Mutating a nanobody against a DUF3106 domain-containing protein

Target, a DUF3106 domain-containing protein from Myxococcota: MNGLMEATRQRLEHWETRLQRALTRSSPAAQARIQRELMELWDRKHALPELSEEQLRTLHTHLQREPSEWLRTPMASAA

Starting nanobody, numbered sequentially along the chain: QVQLVESGGGVVQPGRSLRLSCAASGSISKFLSMGWYRQAPGKQRELVASIYKRDDSTNYADSVKGRFTISRDNSKNTMYLQMNSLKPEDTAVYYCYAKQLRLDSPPPLDSDKYWGQGTQVTVSS

This is the structural model for those sequences.
Amino acid sequence: MNGLMEATRQRLEHWETRLQRALTRSSPAAQARIQRELMELWDRKHALPELSEEQLRTLHTHLQREPSEWLRTPMASAA
Amino acid sequence: QVQLVESGGGVVQPGRSLRLSCAASGSISKFLSMGWYRQAPGKQRELVASIYKRDDSTNYADSVKGRFTISRDNSKNTMYLQMNSLKPEDTAVYYCYAKQLRLDSPPPLDSDKYWGQGTQVTVSS
């Protein structure tokens, strides 16, 4: 669905813009962390054409939260 | 199954150039992105450059913009990093990486990350 894909892209770009602005005010350690989060956003933006409607809808919902929250939410690596 | 092999590292004087290569092996041509990270002694591994398969769009760390160029040769399944105007602060182990997203995973999607063993670049006067 093109409308859902575009809405999802817009949320990704919203967070990308906020993270890029934060880079200009951040320490070197924080810059490394922010760059990693930017990479996660870029990866998903480039993958949007490959996602099903269900995946797009779920991703769109997750993107209501800032990347530090949804990238860390599962804590699956701790299991 | 996925193997990444770096080459081209070495010791050079400031102001000189090096070209790093990263050959990808295996049957996986589906990488979403490839790129380079580096790690200097006492520092965290940092992104240097990335390139996306679909459109060859690129991203660079601010510290290397204008001096480094990432590129791909699709016919050789190889990625390159041209490093010009090298400075002592570029001294690091450079790692090739590749990523793909697990499209069968729940959003926000898991990623598979693959790393080379690293190649040392030393810029010394």

All structures and binding effects here were computed, and none was tested by experiment.

1. The first round changed tyrosine 52 to phenylalanine in CDR2 of the starting design, the initial template. Tyr52 had packed against the target's Trp42, Asp43 and His46 and hydrogen-bonded to Asp43, including its backbone. Scoring the mutation suggested poorer binding, and the template was kept. The variant could not be placed reliably on the target. Phenylalanine lacks only the hydroxyl, so that group probably helped anchor the loop.

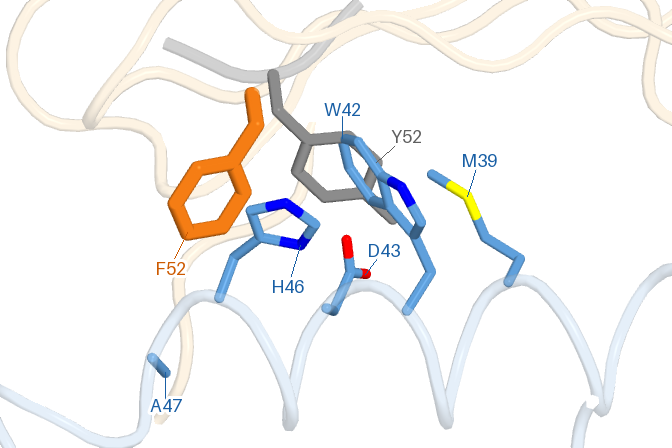
Tyrosine 52 to phenylalanine near the target's Trp42, Asp43 and His46, with the old side chain gray, the new one orange and target residues blue. Only one of the repeated predictions is pictured each time, with dashes for its possible hydrogen bonds; the description keeps to bonds found in a majority of the models.

2. Tyrosine 97, in CDR3, was changed to phenylalanine. Its ring had rested on the target's Met39. The mutation could be thought of as a predicted upgrade to binding, and it entered the template. Phe97 still lay on Met39, while the binder's Lys30 gained a salt bridge to target Glu50 and its Phe31 reached target Ala47. Tyr97 had shown no hydrogen bond to the target, and a wholly nonpolar ring may have suited methionine better.

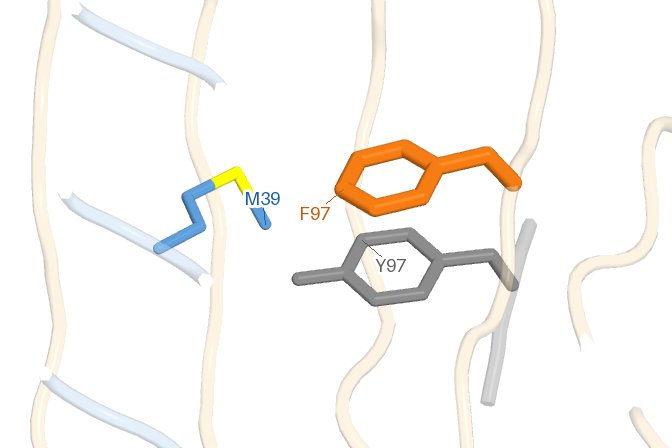
Tyrosine 97 to phenylalanine beside the target's Met39.

3. Arginine 54, in CDR2, was changed to tyrosine. It had formed a salt bridge with the target's Glu50 and a hydrogen bond to the backbone of His46. In predicted binding, the template held a large advantage and was retained. No dependable pose emerged for the variant. A rigid, neutral ring probably could not replace a flexible, positive side chain that reached both partners.

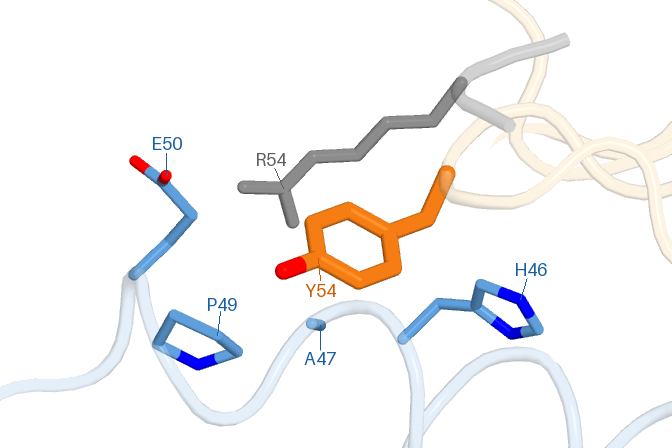
Arginine 54 to tyrosine, overlaid on the earlier pose, with the target's His46, Pro49 and Glu50.

4. Lysine 99, in CDR3, was changed to arginine. It had made a salt bridge with the target's Asp43. Scoring suggested far poorer binding, so Lys99 stayed. The model gave no convincing placement, leaving no contacts to explain why a mutation that preserved the charge fared so badly in this template.

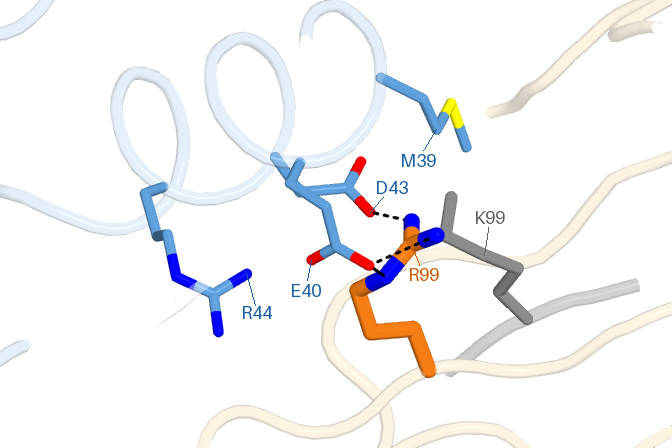
Lysine 99 to arginine among the target's Met39, Glu40, Asp43 and Arg44.

5. Asparagine 59, in CDR2, was changed to arginine. It had lain against the target's Trp42. The mutation was best regarded as neutral for predicted binding and was not adopted. Arg59 kept the Trp42 contact and added a salt bridge to target Glu16, but the binder's Lys30 and Phe31 lost their hold on target Glu50 and Ala47. The gain and losses may have canceled.

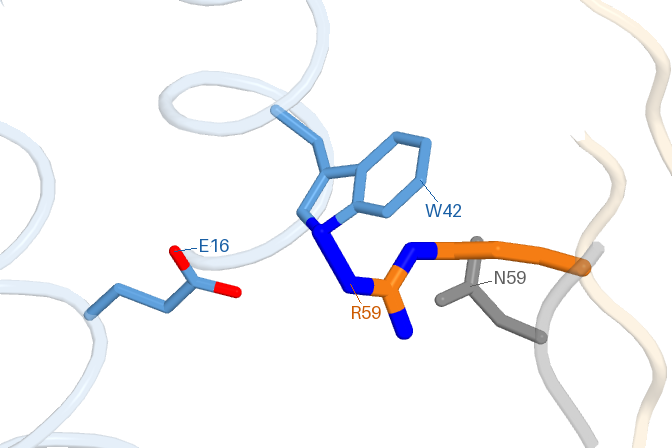
Asparagine 59 to arginine with the target's Glu16 and Trp42.

6. Serine 50, in CDR2, was changed to aspartate. It had only grazed the target's Met39. The binding prediction favored the template by a wide margin, and it stood. The variant found no trustworthy pose. A carboxylate is costly to strip of water, and it was probably ill suited to the nonpolar surface around target Met39 and Trp42.

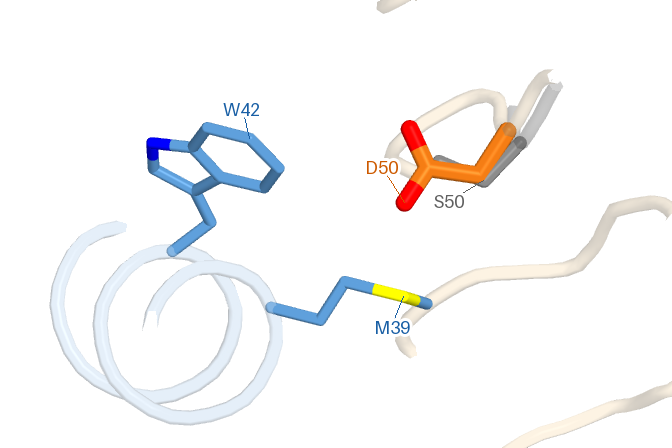
Serine 50 to aspartate, overlaid on the earlier pose, near the target's Met39 and Trp42.

7. This round paired asparagine 59 to arginine with lysine 113 to glutamate in CDR3. Asn59 had touched the target's Trp42, and Lys113 had formed a salt bridge with its Glu40. Scoring suggested essentially unchanged binding, and neither mutation was kept. Arg59 again bridged to target Glu16, though close to the positive Lys45, and Glu113 faced the like charge of Glu40. Since Arg59 alone had also tied, the Lys113 salt bridge seemed to contribute little in this template.

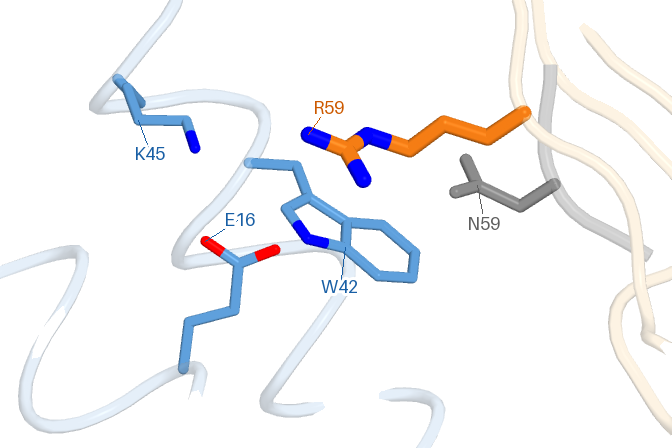
Asparagine 59 to arginine with the target's Glu16, Trp42 and Lys45.

8. Asparagine 59 to arginine was next combined with leucine 109 to phenylalanine in CDR3. Asn59 had contacted the target's Trp42, and the backbone of Leu109 had hydrogen-bonded to its Arg44. The pair amounted to a predicted upgrade, and both joined the template. In a shifted pose, Arg59 stayed on Trp42, while Phe109 made a backbone hydrogen bond to target Glu37 and packed against Glu40, Leu41, Arg44, Leu59, His62 and Leu63. Arg59 alone had been neutral, so the larger ring, lying among target leucines, probably supplied the gain, although it was never tried alone.

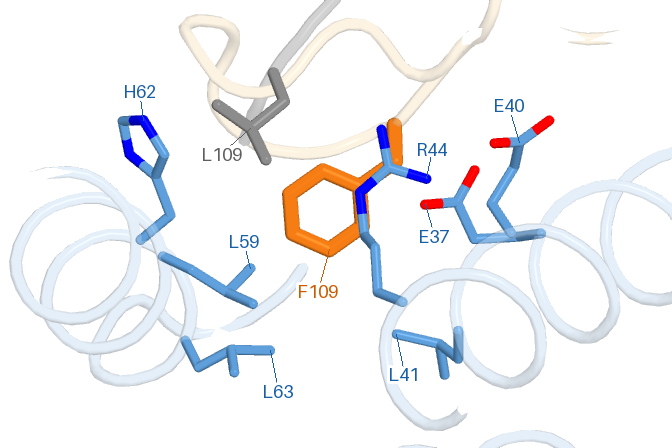
Leucine 109 to phenylalanine, with the old binder overlaid on the new pose, among the target's Leu41, Arg44, Leu59, His62 and Leu63.

9. Two CDR3 mutations followed, serine 105 to tyrosine and proline 107 to serine. Ser105 had brushed the target's His62, and Pro107 had packed on its His62 and Trp70. The predicted advantage went to the template, which remained in place. The binder shifted, with Tyr105 on target Thr58 and Ser107 scarcely reaching Met75. Losing proline's rigidity and nonpolar surface may have hurt, but the two effects could not be separated.

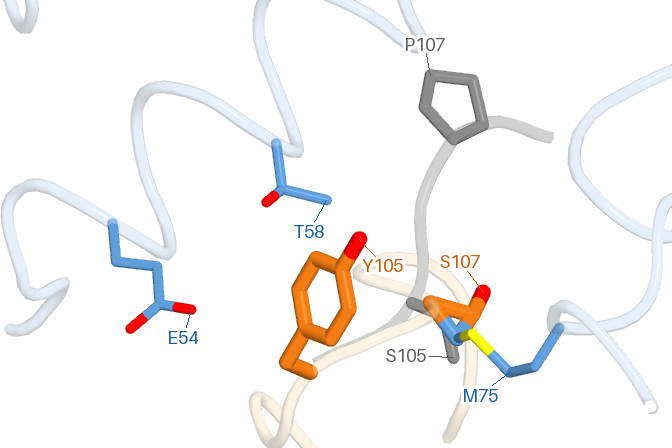
Proline 107 to serine and serine 105 to tyrosine, with the old binder overlaid on the new pose, near the target's Glu54, Thr58 and Met75.

10. Arginine 54 was changed to serine. In this template it had hydrogen-bonded to the backbone of the target's His46 and lain along Pro49 and Glu50. Scoring suggested weaker binding, and Arg54 was retained. Ser54 hydrogen-bonded to Glu50 but made none of the other contacts, and the binder's Tyr52 lost its grip on target Asp43. As with tyrosine, the missing charge and flexible reach were likely causes.

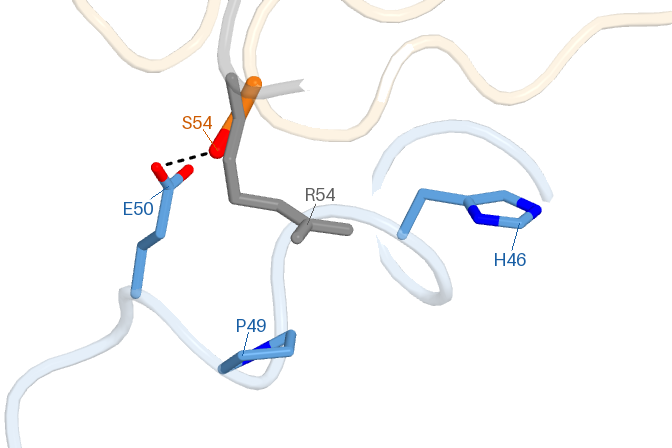
Arginine 54 to serine with the target's His46, Pro49 and Glu50.

11. Tyrosine 52 was changed to isoleucine. It had hydrogen-bonded to the target's Asp43 and packed against that residue and His46. The mutation counted as a predicted downgrade and was dropped. Ile52 lay against target Trp42 and His46 but no longer engaged Asp43. Together with the first round, this implied that nonpolar packing could not substitute for the hydroxyl.

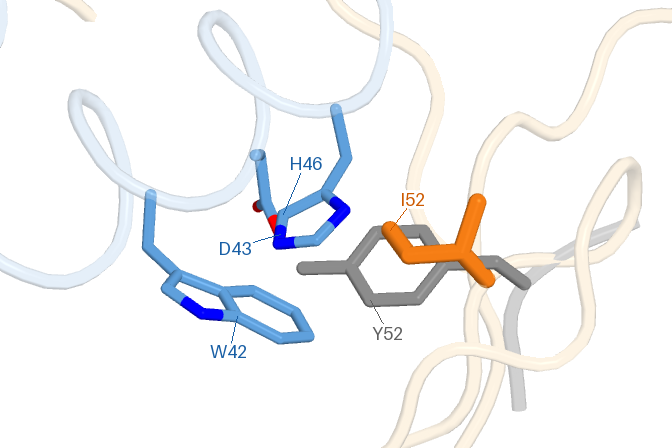
Tyrosine 52 to isoleucine beside the target's Trp42, Asp43 and His46.

12. In CDR3, aspartate 104 to glutamate was paired with aspartate 110 to arginine. Asp104 had lightly touched the target's His62, while Asp110 had sat near the like-charged Glu40 and made a backbone hydrogen bond to Arg44. Variant and template tied in predicted binding, so the template stood. The pose moved, leaving Glu104 without a stable partner and Arg110 just reaching target Ala76. Relief of the repulsion may have been offset by lost contacts.

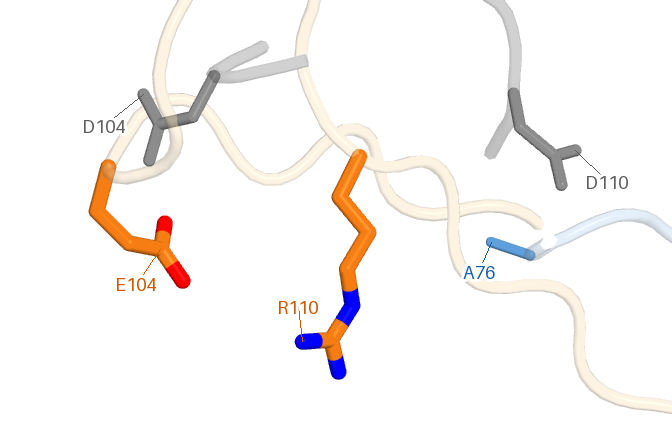
Aspartate 110 to arginine and aspartate 104 to glutamate, with the old binder overlaid on the new pose, and the target's Ala76.

13. Lysine 99 to arginine was tried again, now with Arg59 and Phe109 present. Here Lys99 had formed salt bridges with the target's Glu40 and Asp43. Scoring suggested better binding, and the variant became the template. In a shifted pose, Arg99 kept both bridges and packed on target Met39, despite the nearby positive Arg44. The binder's Lys30 and Phe31 also regained target Glu50 and Ala47. The broad guanidinium group may have suited the paired acids, but the contrast with round 4 indicated that its value depended on the surrounding sequence.

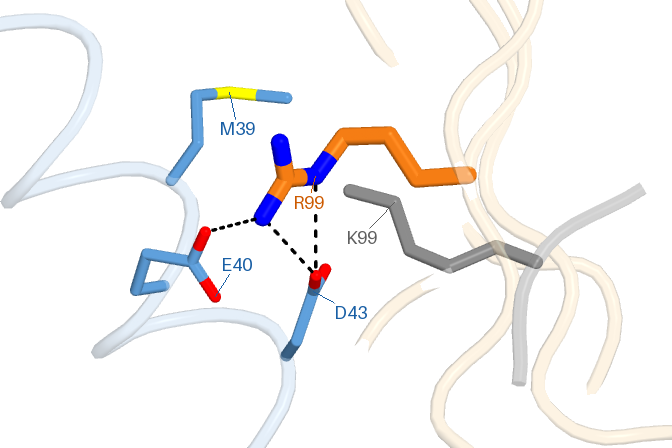
Lysine 99 to arginine with the target's Met39, Glu40 and Asp43.

14. Leucine 32 to valine, in CDR1, was combined with proline 107 to phenylalanine. Leu32 had no consistent target contact, whereas Pro107 had packed on the target's Gln55, Thr58 and Leu59. The pair represented a large predicted downgrade and was discarded. The binder moved, with Val32 touching target Asp43 and Phe107 leaving proline's site for Arg72. The binder's Tyr52 also lost its hydrogen bond to the Asp43 backbone. Either mutation could have been responsible.

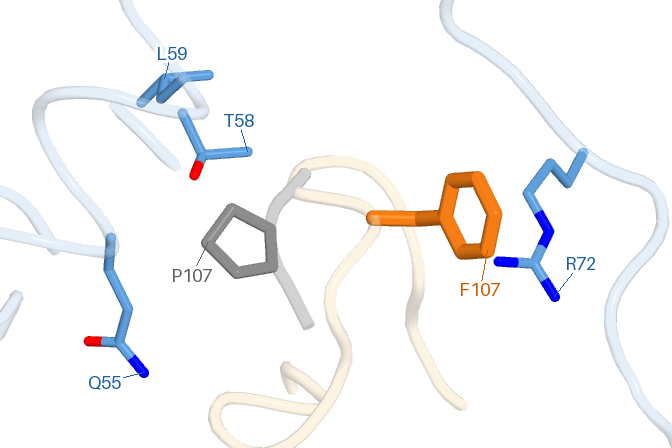
Proline 107 to phenylalanine with the target's Gln55, Thr58, Leu59 and Arg72.

15. Proline 107 to phenylalanine was then paired with lysine 113 to glutamate. Pro107 had rested on the target's Gln55, Thr58 and Leu59, and Lys113 had bridged to its Glu40. The template was far ahead in predicted binding and was kept. In an altered pose, Phe107 met target His62, Glu113 only skimmed Arg36, and the binder's Pro108 lost target Trp70. The charge reversal had been tolerated in round 7, which cast suspicion on replacing the proline, although the template had since changed.

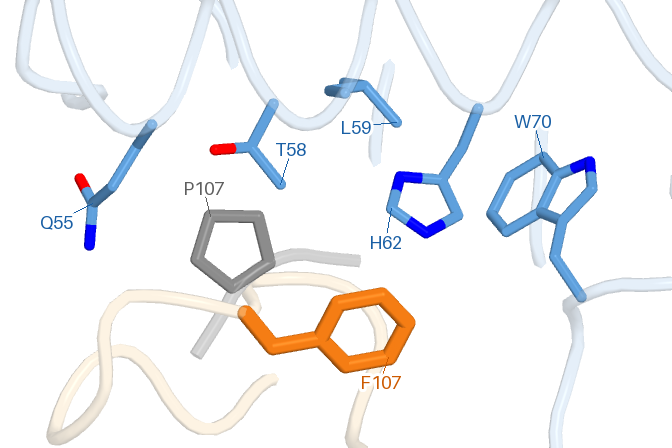
Proline 107 to phenylalanine with the target's Gln55, Thr58, Leu59, His62 and Trp70.

16. Leucine 32 to valine was tried alone. Leu32 had made no lasting contact with the target. Scoring suggested much poorer binding, and the template was unchanged. Val32 touched target Asp43, but the pose shifted and the binder's Lys30 and Phe31 lost target Glu50 and Ala47. Leucine may have supported the shape of CDR1 in a way the shorter, branched valine could not. This mutation alone could therefore have accounted for round 14.

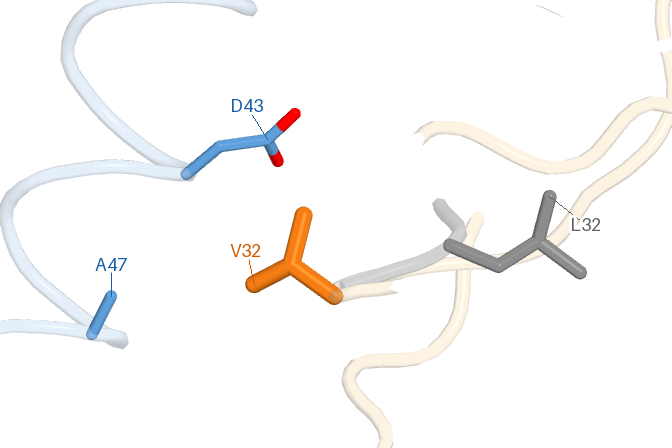
Leucine 32 to valine near the target's Asp43 and Ala47.

The best design was the template from round 13, carrying tyrosine 97 to phenylalanine, asparagine 59 to arginine, leucine 109 to phenylalanine and lysine 99 to arginine. It was predicted to bind far better than the starting design, with moderate confidence in the modeled interface.

Final sequence: QVQLVESGGGVVQPGRSLRLSCAASGSISKFLSMGWYRQAPGKQRELVASIYKRDDSTRYADSVKGRFTISRDNSKNTMYLQMNSLKPEDTAVYYCFARQLRLDSPPPFDSDKYWGQGTQVTVSS

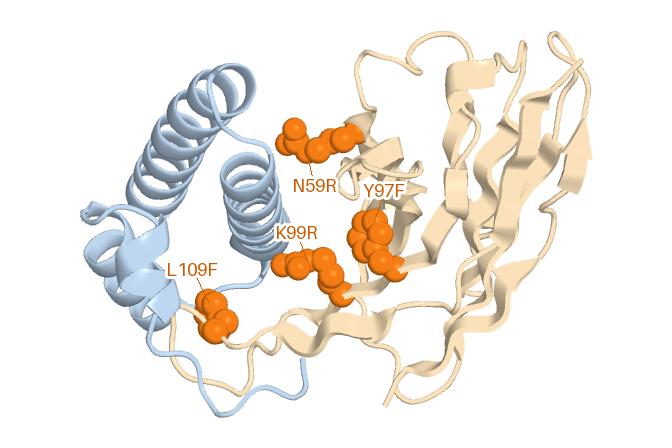
The final complex, with the target pale blue, the binder pale orange and the side chains that differ from the start as orange spheres.

The predictions favored a binder that met the target's helical stretch from Met39 to Glu50 with both nonpolar packing and polar anchors. The target's Met39 and Trp42 suited nonpolar partners such as Phe97 and framework Leu47. Its Asp43 called for the hydroxyl of Tyr52 and, with Glu40, a positive residue at binder position 99, where arginine was preferred only once Arg59 and Phe109 were present. Its Glu50 suited the long, positive Arg54 and Lys30. In CDR3, the favored design placed Pro107, Pro108 and Phe109 against the target's Leu51, Gln55, Leu59, His62 and Trp70, although the ring's partners varied with the pose. Salt bridges from binder positions 59 and 113 appeared less decisive.

The predictions argued against removing the binder's Tyr52 hydroxyl, replacing Arg54 with a neutral residue, placing an acid at position 50, or shortening Leu32 to valine. They also favored keeping Pro107, though it was only ever replaced alongside another mutation.